Scientist: The target is a SEC63 domain-containing protein from Colletotrichum, possibly just one domain of it, and the binder is a nanobody.

Target sequence: MASLVEHGVKTVRRLAEMDFFHIERVLSRNPPFGQKIVRSLAHFPRLVLAVDIPKRDEGPKSGIIVRAILGCSNREAPVWKKTTPWVTMAAETSDGRLVFFWKGKVKSLMPTKDLVFAIEAVKGEKVFVWASCEEIAGTYVTGEVTV

Starting nanobody: QVQLVESGGGLVQAGGSLRLSCAASGRLSSSYVVGWYRQAPGKQRELVAAIFPGDLTYYGDFVKGRFTISRGNAKNTVYLQMNSLSVEDTAVYYCAALDGSGGPGDVTDEENYDYWGQGTQVTVSS

Backbone model:
Amino acid sequence: MASLVEHGVKTVRRLAEMDFFHIERVLSRNPPFGQKIVRSLAHFPRLVLAVDIPKRDEGPKSGIIVRAILGCSNREAPVWKKTTPWVTMAAETSDGRLVFFWKGKVKSLMPTKDLVFAIEAVKGEKVFVWASCEEIAGTYVTGEVTV
Amino acid sequence: QVQLVESGGGLVQAGGSLRLSCAASGRLSSSYVVGWYRQAPGKQRELVAAIFPGDLTYYGDFVKGRFTISRGNAKNTVYLQMNSLSVEDTAVYYCAALDGSGGPGDVTDEENYDYWGQGTQVTVSS
């Protein structure tokens, strides 16, 4: 791990994008070590998340519509321990209220899925959105918007 | 408990306009989201527009400003005004209602909707 970080490889996602010769050089390993890593990482879920407010209302109403665009950038739907991984996503306001929760299969996110929901929030408040695959470390993605 | 009835579908020429209505047989509480979905043959059902409590509105990207969702004064009827129709808008259009009390779920997920209408056919001829 330290050697990967020293070469600017800080995440499993970054590692999954490297070619196997580069991996072998960075880790000082002989072939076919890099090939084995690339094949294993082909099914490591790579989530992407973008968050916006499709239309900002200017009236006195405190409600706001949030769109989370959640996706999986893998070429094929990941299979992990012989199953399709589950993904959870949640949204929380800066004052600590949980305002949205979603769970679905990573397959349904390919290439992307729009998740559209309304929340109660005041102007200037932040909404934090995060998603990850259940039981798979290193899959977190986050986004935020300011109301 | 609540029944949704769509009306206003039919045949229209490309470039034309149509207004769909969704009437609730019972009273929808003010906490419901009302959505319009459509399904073309061989395609997945997709959200066209949704109107939330407080009259916030959301439109699918393909709408591109052509459609307007609104409520009637009595709030038991929701309209979809569709302008500049093209053959790609040909589909069965469904009205649906989602209980938003406690915060509505994802309005693009069909499984979150408590009530569905039977659908109304919209056919756009070239």
């Amino acid at each position: 791990m330290a050697s990967l970080v020293e070469h600017g490889v800080k995440t499993v996602r970054r590692l999954a994008e490297m070619d196997f010769f580069h991996i072998e050089r960075v880790l000082s390993r002989n072939p076919p070590f890099g090939q084995k890593i690339v094949r294993s990482l082909a099914h490591f879920p790579r989530l992407v998340l973008a968050v916006d407010i499709p239309k900002r209302d200017e009236g006195p109403k405190s409600g706001i519509i949030v769109r989370a665009i959640l996706g999986c950038s893998n070429r094929e739907a990941p299979v992990w321990k012989k199953t399709t991984p589950w993904v959870t996503m949640a949204a929380e306001t800066s004052d600590g209220r949980l305002v949205f929760f979603w769970k679905g299969k990573v397959k349904s996110l390919m290439p992307t899925k729009d998740l559209v929901f309304a929340i109660e929030a005041v102007k200037g408040e932040k909404v934090f959105v995060w998603a990850s695959c259940e039981e798979i470390a290193g899959t977190y993605v986050t986004g935020e918007v300011t109301v | 408990q609540v029944q949704l009835v769509e009306s206003g579908g039919g045949l229209v020429q490309a470039g034309g306009s149509l207004r769909l209505s969704c009437a609730a047989s019972g009273r929808l509480s003010s906490s419901y989201v009302v959505g319009w979905y459509r399904q073309a043959p061989g395609k997945q059902r997709e959200l066209v527009a949704a109107i939330f409590p407080g009259d916030l509105t959301y439109y699918g990207d393909f709408v591109k400003g052509r459609f307007t969702i609104s409520r009637g004064n009595a709030k038991n009827t929701v309209y979809l005004q569709m302008n500049s129709l093209s053959v790609e808008d040909t589909a069965v259009y469904y009205c649906a209602a989602l209980d938003g009390s406690g915060g509505p779920g994802d309005v693009t997920d069909e499984e979150n909707y408590d009530y569905w209408g039977q659908g109304t056919q919209v056919t756009v001829s070239s």

Where does the nanobody sit?

Colleague: On a site made mostly of strands. All structures and outcomes here come from computation, not from measurement. Residues are numbered sequentially along each chain, with no antibody scheme.

In the binder's CDR2 loop, Phe52, Leu56 and Tyr58 gather around target Ile65. Its CDR3 runs along the target strand from Lys113 to Val116. Its framework Asp61 forms a salt bridge with target Arg67, though it also lies near the negative charge of target Asp114.

Scientist: The first round is F52Y, in CDR2. What happens?

Colleague: The predicted effect is strongly negative. Binder Phe52 rests against target Ile65 and Ala118, and with tyrosine the model cannot place the nanobody reliably. The only addition is a hydroxyl, which probably suits this nonpolar patch poorly.

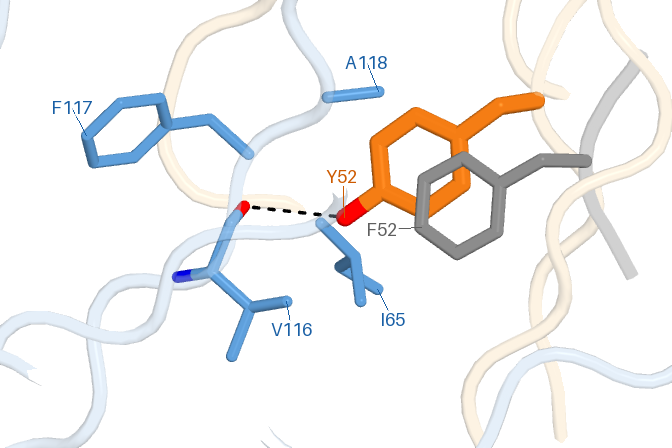
F52Y is shown near target Ile65 and Ala118, with the old side chain gray, the new one orange and target residues blue. Only one of the repeated predictions is pictured each time, with dashes for its possible hydrogen bonds; the text follows the consensus of the predictions, so the two can differ.

Scientist: What about F52W/Y58W, both in CDR2?

Colleague: That variant is far less likely to bind, by the model. Binder Tyr58 normally lies against target Pro54, Ile65 and Val116, sharing Ile65 with binder Phe52. Two tryptophans may crowd that surface, but no dependable pose emerges to show it, and their effects cannot be separated.

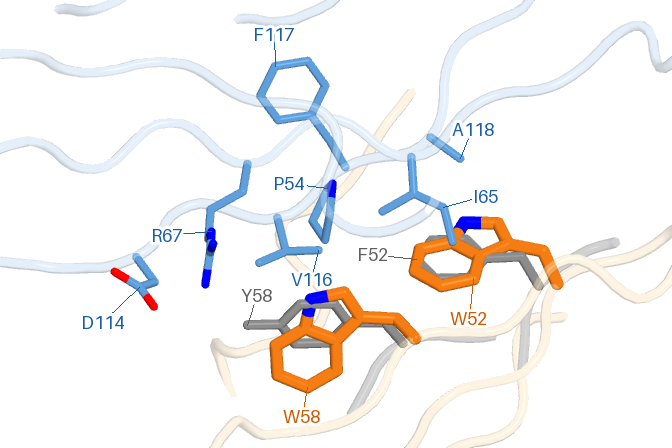
F52W/Y58W is shown with target Pro54, Ile65, Val116 and Ala118.

Scientist: And L56F/V107Y, in CDR2 and CDR3?

Colleague: It is predicted to be very harmful. Binder Leu56 fits against target Gly63, Ile64 and Ile65, while binder Val107 touches target Val116 and hydrogen-bonds to it, backbone to backbone. The variant's placement is uncertain. Aromatic rings may be too bulky for one or both spots.

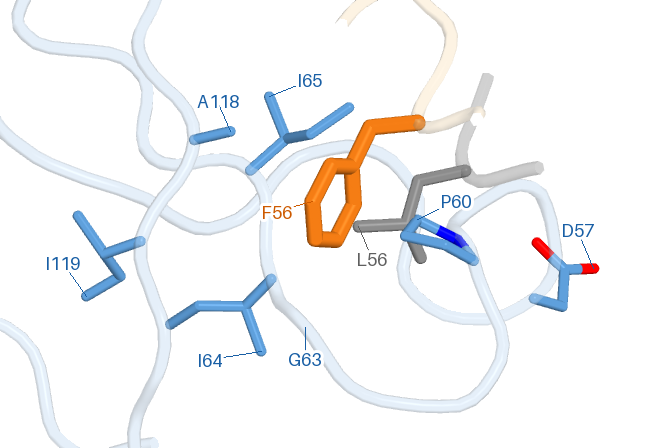
L56F is shown beside target Gly63, Ile64 and Ile65.

Scientist: How does Y58I/T108K fare, in the same two loops?

Colleague: Its predicted effect is negative, so the start remains the working design. Binder Thr108 hydrogen-bonds to the backbone of target Asp114 and leans on target Val116. Lysine lacks threonine's short hydroxyl side chain, and isoleucine lacks tyrosine's broad ring. Either loss could matter, and there is no trustworthy new pose to consult.

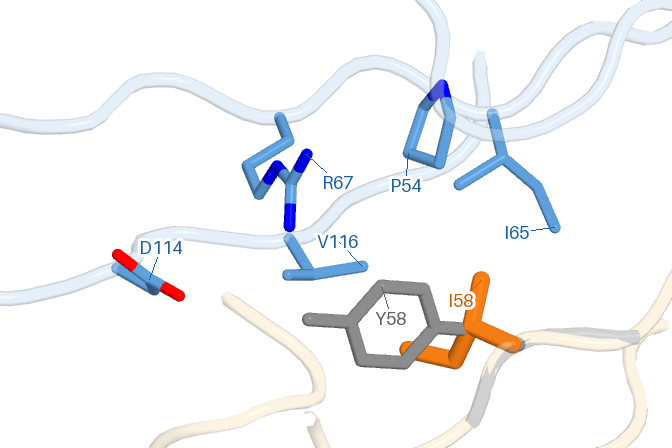
Y58I is laid onto the earlier design's pose, near target Pro54, Ile65 and Val116.

Scientist: What does D106N/T108G do in CDR3?

Colleague: It makes the nanobody more likely to bind, by the model, and both changes enter the working design. Binder Asp106 has a salt bridge to target Lys113, contact with Leu115 and a hydrogen bond to the Val116 backbone. After the change, binder Asn106 only grazes target Phe100, and binder Gly108 only grazes target Val116. Those losses hardly explain a gain. However, binder Asp109 now pairs with target Lys113, so the loop may settle better with one fewer negative charge.

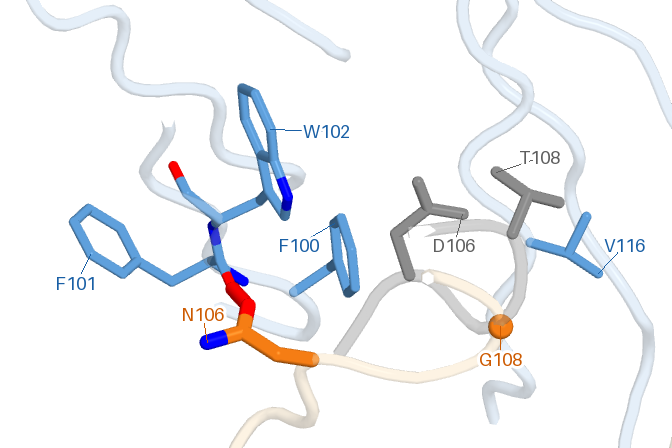
D106N/T108G is shown with the old binder laid onto the new pose, near target Phe100, Trp102 and Val116.

Scientist: From there, what about Y58M/N106I?

Colleague: The predicted effect is negative by a wide margin, and the model finds no convincing arrangement. The binder gives up the Tyr58 ring against target Pro54, Ile65 and Val116, along with the light touch of its Asn106 on target Phe100. Flexible methionine may be a poor substitute for a flat ring, though isoleucine could also be responsible.

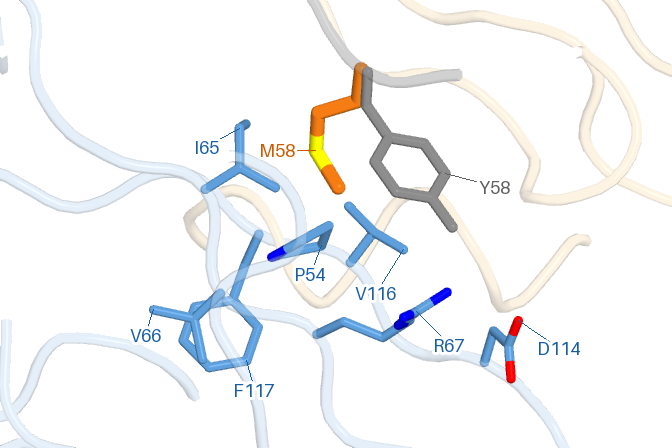
Y58M is laid onto the earlier design's pose, beside target Pro54, Ile65 and Val116.

Scientist: S30D/T57V/G100N changes CDR1, CDR2 and CDR3, respectively. What follows?

Colleague: The trio is predicted to be helpful and joins the working design. Binder positions 30 and 100 have no lasting contact with the target before or after, and position 57 just brushes target Ile65 as either threonine or valine. The contacts don't explain the gain, and no one change can be credited.

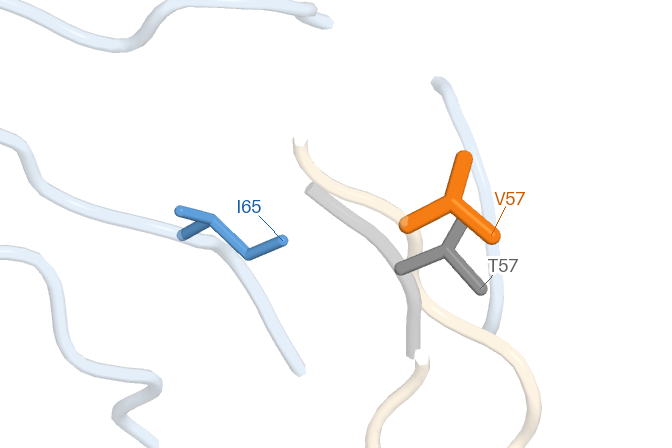
T57V is shown next to target Ile65.

Scientist: What about G108S alone, in CDR3?

Colleague: It is predicted to be harmless but no real help, so the working design keeps glycine. Binder Gly108 by now makes no consistent contact, and serine reaches target Asp114 and Val116 only faintly. Binder Asp61 also stops sitting close to the like charge of target Asp114, without evident benefit.

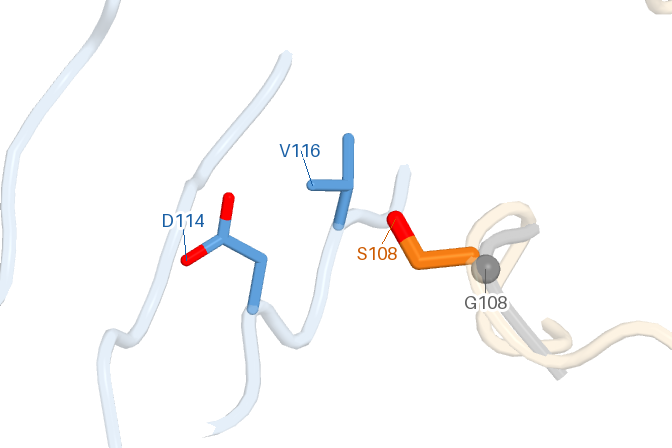
G108S is shown with target Asp114 and Val116.

Scientist: And G108T, at the same position?

Colleague: By the model, that is much more likely to bind, and it becomes the working design. Threonine, the binder's starting residue here, again hydrogen-bonds to the backbone of target Asp114 and rests on Val116. Serine has a hydroxyl too, so threonine's extra methyl probably supplies the packing and helps orient the bond. This suggests that the earlier D106N/T108G pair gains despite its glycine.

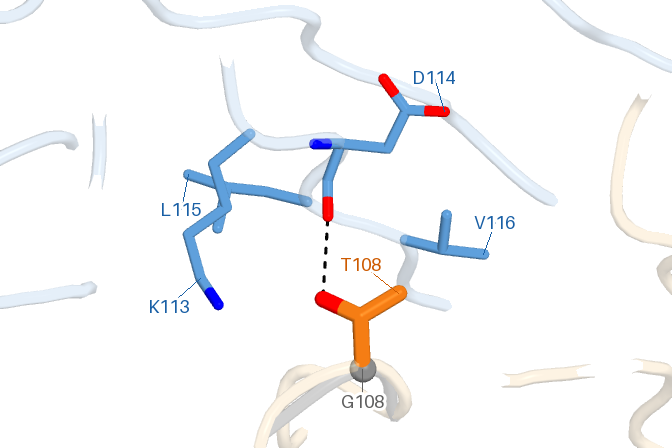
G108T is shown along target Lys113, Asp114, Leu115 and Val116.

Scientist: How about F52L/G105I/N106F, across CDR2 and CDR3?

Colleague: The model predicts substantial harm. In the working design, binder Phe52 meets target Ile65, Phe117 and Ala118, and binder Gly105 skims target Phe100, Val116 and Phe117. Binder Asn106 now nestles against target Phe100 and Leu115 and hydrogen-bonds to the Val116 backbone. The variant has no reliable pose. Losing the ring at 52, crowding 105 or removing the amide at 106 could each contribute.

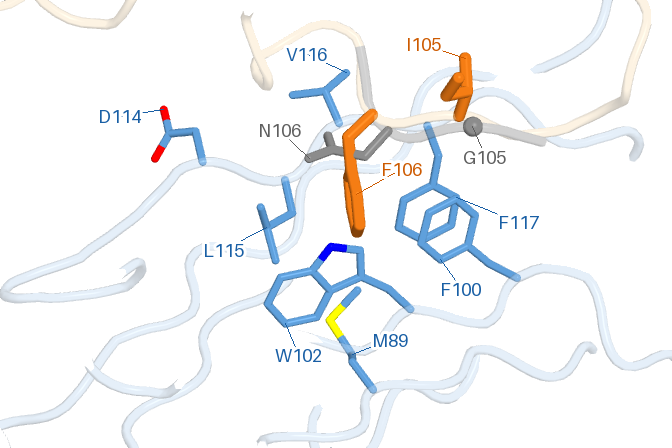
G105I/N106F is shown near target Phe100, Leu115, Val116 and Phe117.

Scientist: What does N106V do by itself?

Colleague: Its predicted effect is negative. Binder Val106 contacts target Phe100, Trp102 and Leu115, but loses asparagine's hydrogen bond to the target backbone. Binder Asp109 also loses a hydrogen bond to target Trp102. Binder Thr108 gains one to the target Val116 backbone, and binder Asp61 is no longer close to target Asp114, but these apparently don't compensate. Position 106 seems to need polar bonding as well as packing.

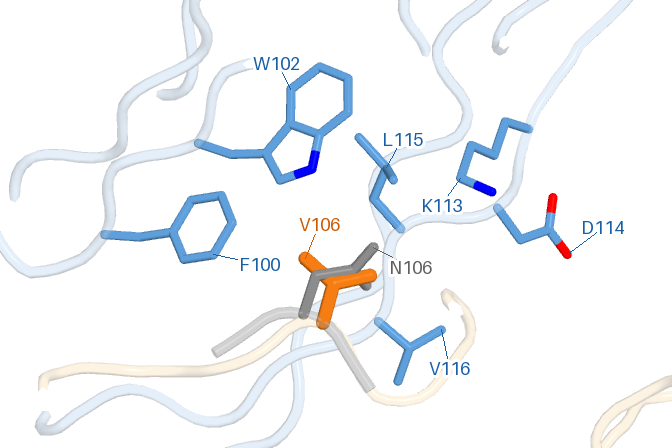
N106V is shown among target Phe100, Trp102, Leu115 and Val116.

Scientist: What comes of F52L/V107E?

Colleague: Binding becomes far less likely, by the model, and the pose is unresolved. Leucine removes the binder's ring from target Ile65, Phe117 and Ala118. Glutamate puts a charge where binder Val107 meets the nonpolar target Val116. Both are plausible costs, but this round cannot tell them apart.

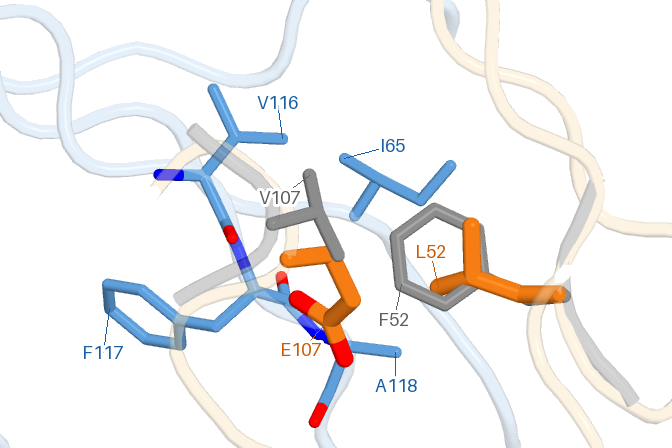
F52L/V107E is laid onto the earlier design's pose, with target Ile65, Val116, Phe117 and Ala118.

Scientist: And F52Y/V57L/D109E, two changes in CDR2 and one in CDR3?

Colleague: Together they are predicted to be very harmful. Binder Tyr52 keeps target Ile65 and Ala118 but loses Phe117. Binder Leu57 still brushes target Ile65, without valine's faint contact with target Lys55. Binder Glu109 retains the hydrogen bond to target Trp102 and the salt bridge to Lys113, and presses against both. Such modest shifts don't account for so large a drop, though tyrosine is a suspect, given its result alone.

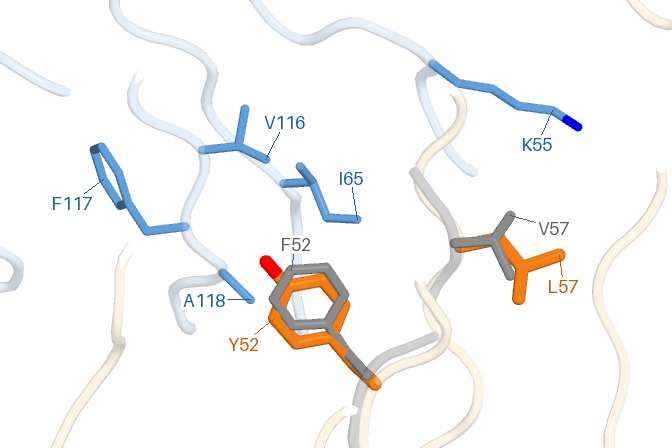
F52Y/V57L is shown with target Lys55, Ile65, Phe117 and Ala118.

Scientist: What is the prediction for F52V/V107D?

Colleague: A large negative effect, with no clear placement on the target. Valine is probably too small to cover target Ile65, Phe117 and Ala118 as binder Phe52 does. Aspartate would bring a charge against target Val116, where shedding its water is costly. Neither change is isolated here.

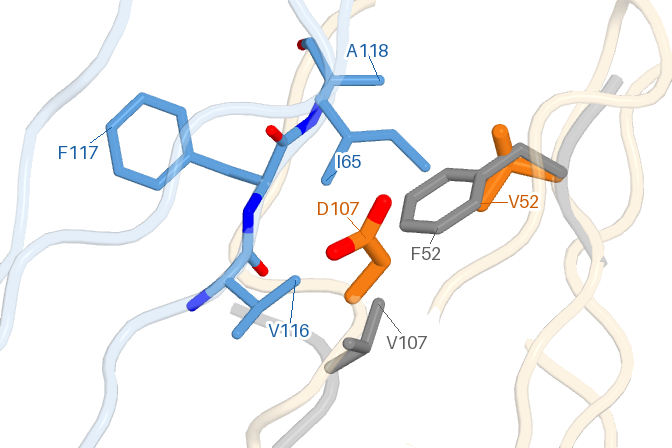
F52V/V107D is laid onto the earlier design's pose, near target Ile65, Val116, Phe117 and Ala118.

Scientist: How does P104D/D109N fare, within CDR3?

Colleague: That variant is much less likely to bind, by the model, and it takes a different pose. Binder Pro104 lies against target Phe100, whereas aspartate there only grazes target Thr142. Binder Asn109 holds no stable contact, so the links to target Trp102 and Lys113 are gone. Proline's nonpolar ring, the charge at 109, or both may help anchor the loop.

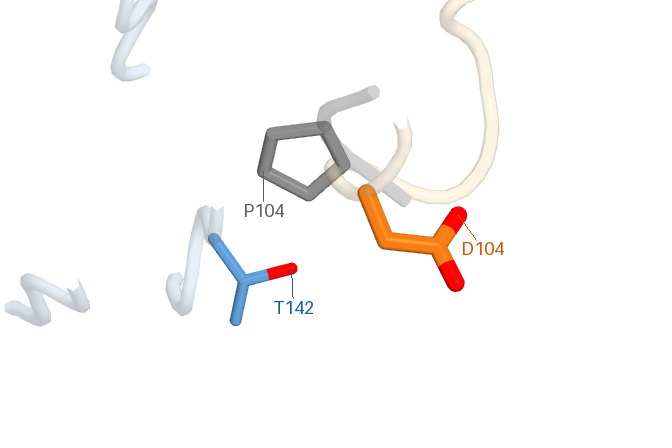
P104D is shown near target Thr142, with the old binder laid onto the new pose.

Scientist: And F52Y/V107I/T108E?

Colleague: It is predicted to be harmful. Binder Ile107 preserves valine's backbone hydrogen bond and packing with target Val116, but binder Tyr52 again loses target Phe117. Binder Glu108 touches target Asp114 and Val116, yet gives up threonine's hydrogen bond and sets its negative charge beside that aspartate. Repulsion may therefore add to the cost of tyrosine.

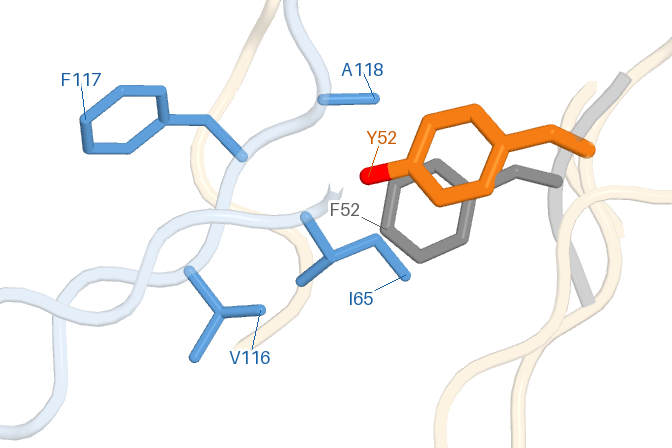
F52Y is shown beside target Ile65, Val116, Phe117 and Ala118.

Scientist: Which design ranks highest overall?

Colleague: The working design after G108T, which has a confidently modelled interface and is predicted to be far more likely to bind than the start. It carries S30D/T57V/G100N/D106N, with position 108 back at threonine.

Its sequence: QVQLVESGGGLVQAGGSLRLSCAASGRLSDSYVVGWYRQAPGKQRELVAAIFPGDLVYYGDFVKGRFTISRGNAKNTVYLQMNSLSVEDTAVYYCAALDNSGGPGNVTDEENYDYWGQGTQVTVSS

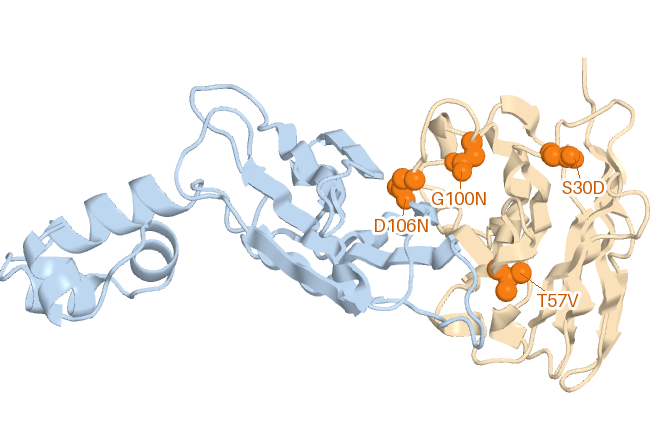
The whole final complex is shown with the target pale blue, the binder pale orange and the side chains that differ from the start as orange spheres.

Scientist: So what does this target want from a binder?

Colleague: The predictions favor a close nonpolar fit around target Ile65, supplied by binder Phe52, Leu56 and Tyr58. The evidence is most direct at 52, where even an added hydroxyl is harmful, while 56 and 58 vary only alongside other changes. Binder Asp61 pairs with target Arg67, though no round tests it.

In the binder's CDR3, they favor compact residues that both touch the target strand and hydrogen-bond to its backbone: a neutral amide at 106, a small branched hydrophobe at 107, and threonine at 108, which far outperforms glycine where serine does not. On either side, they favor binder Pro104 against target Phe100, and an acidic residue at binder position 109 for target Trp102 and Lys113.

They argue against replacing the binder's Phe52 or making its position 106 purely hydrophobic. On the weaker evidence of combined changes, they also disfavor extra bulk at binder positions 56 and 105, an aromatic ring at 107, and charges at 104, 107 or 108.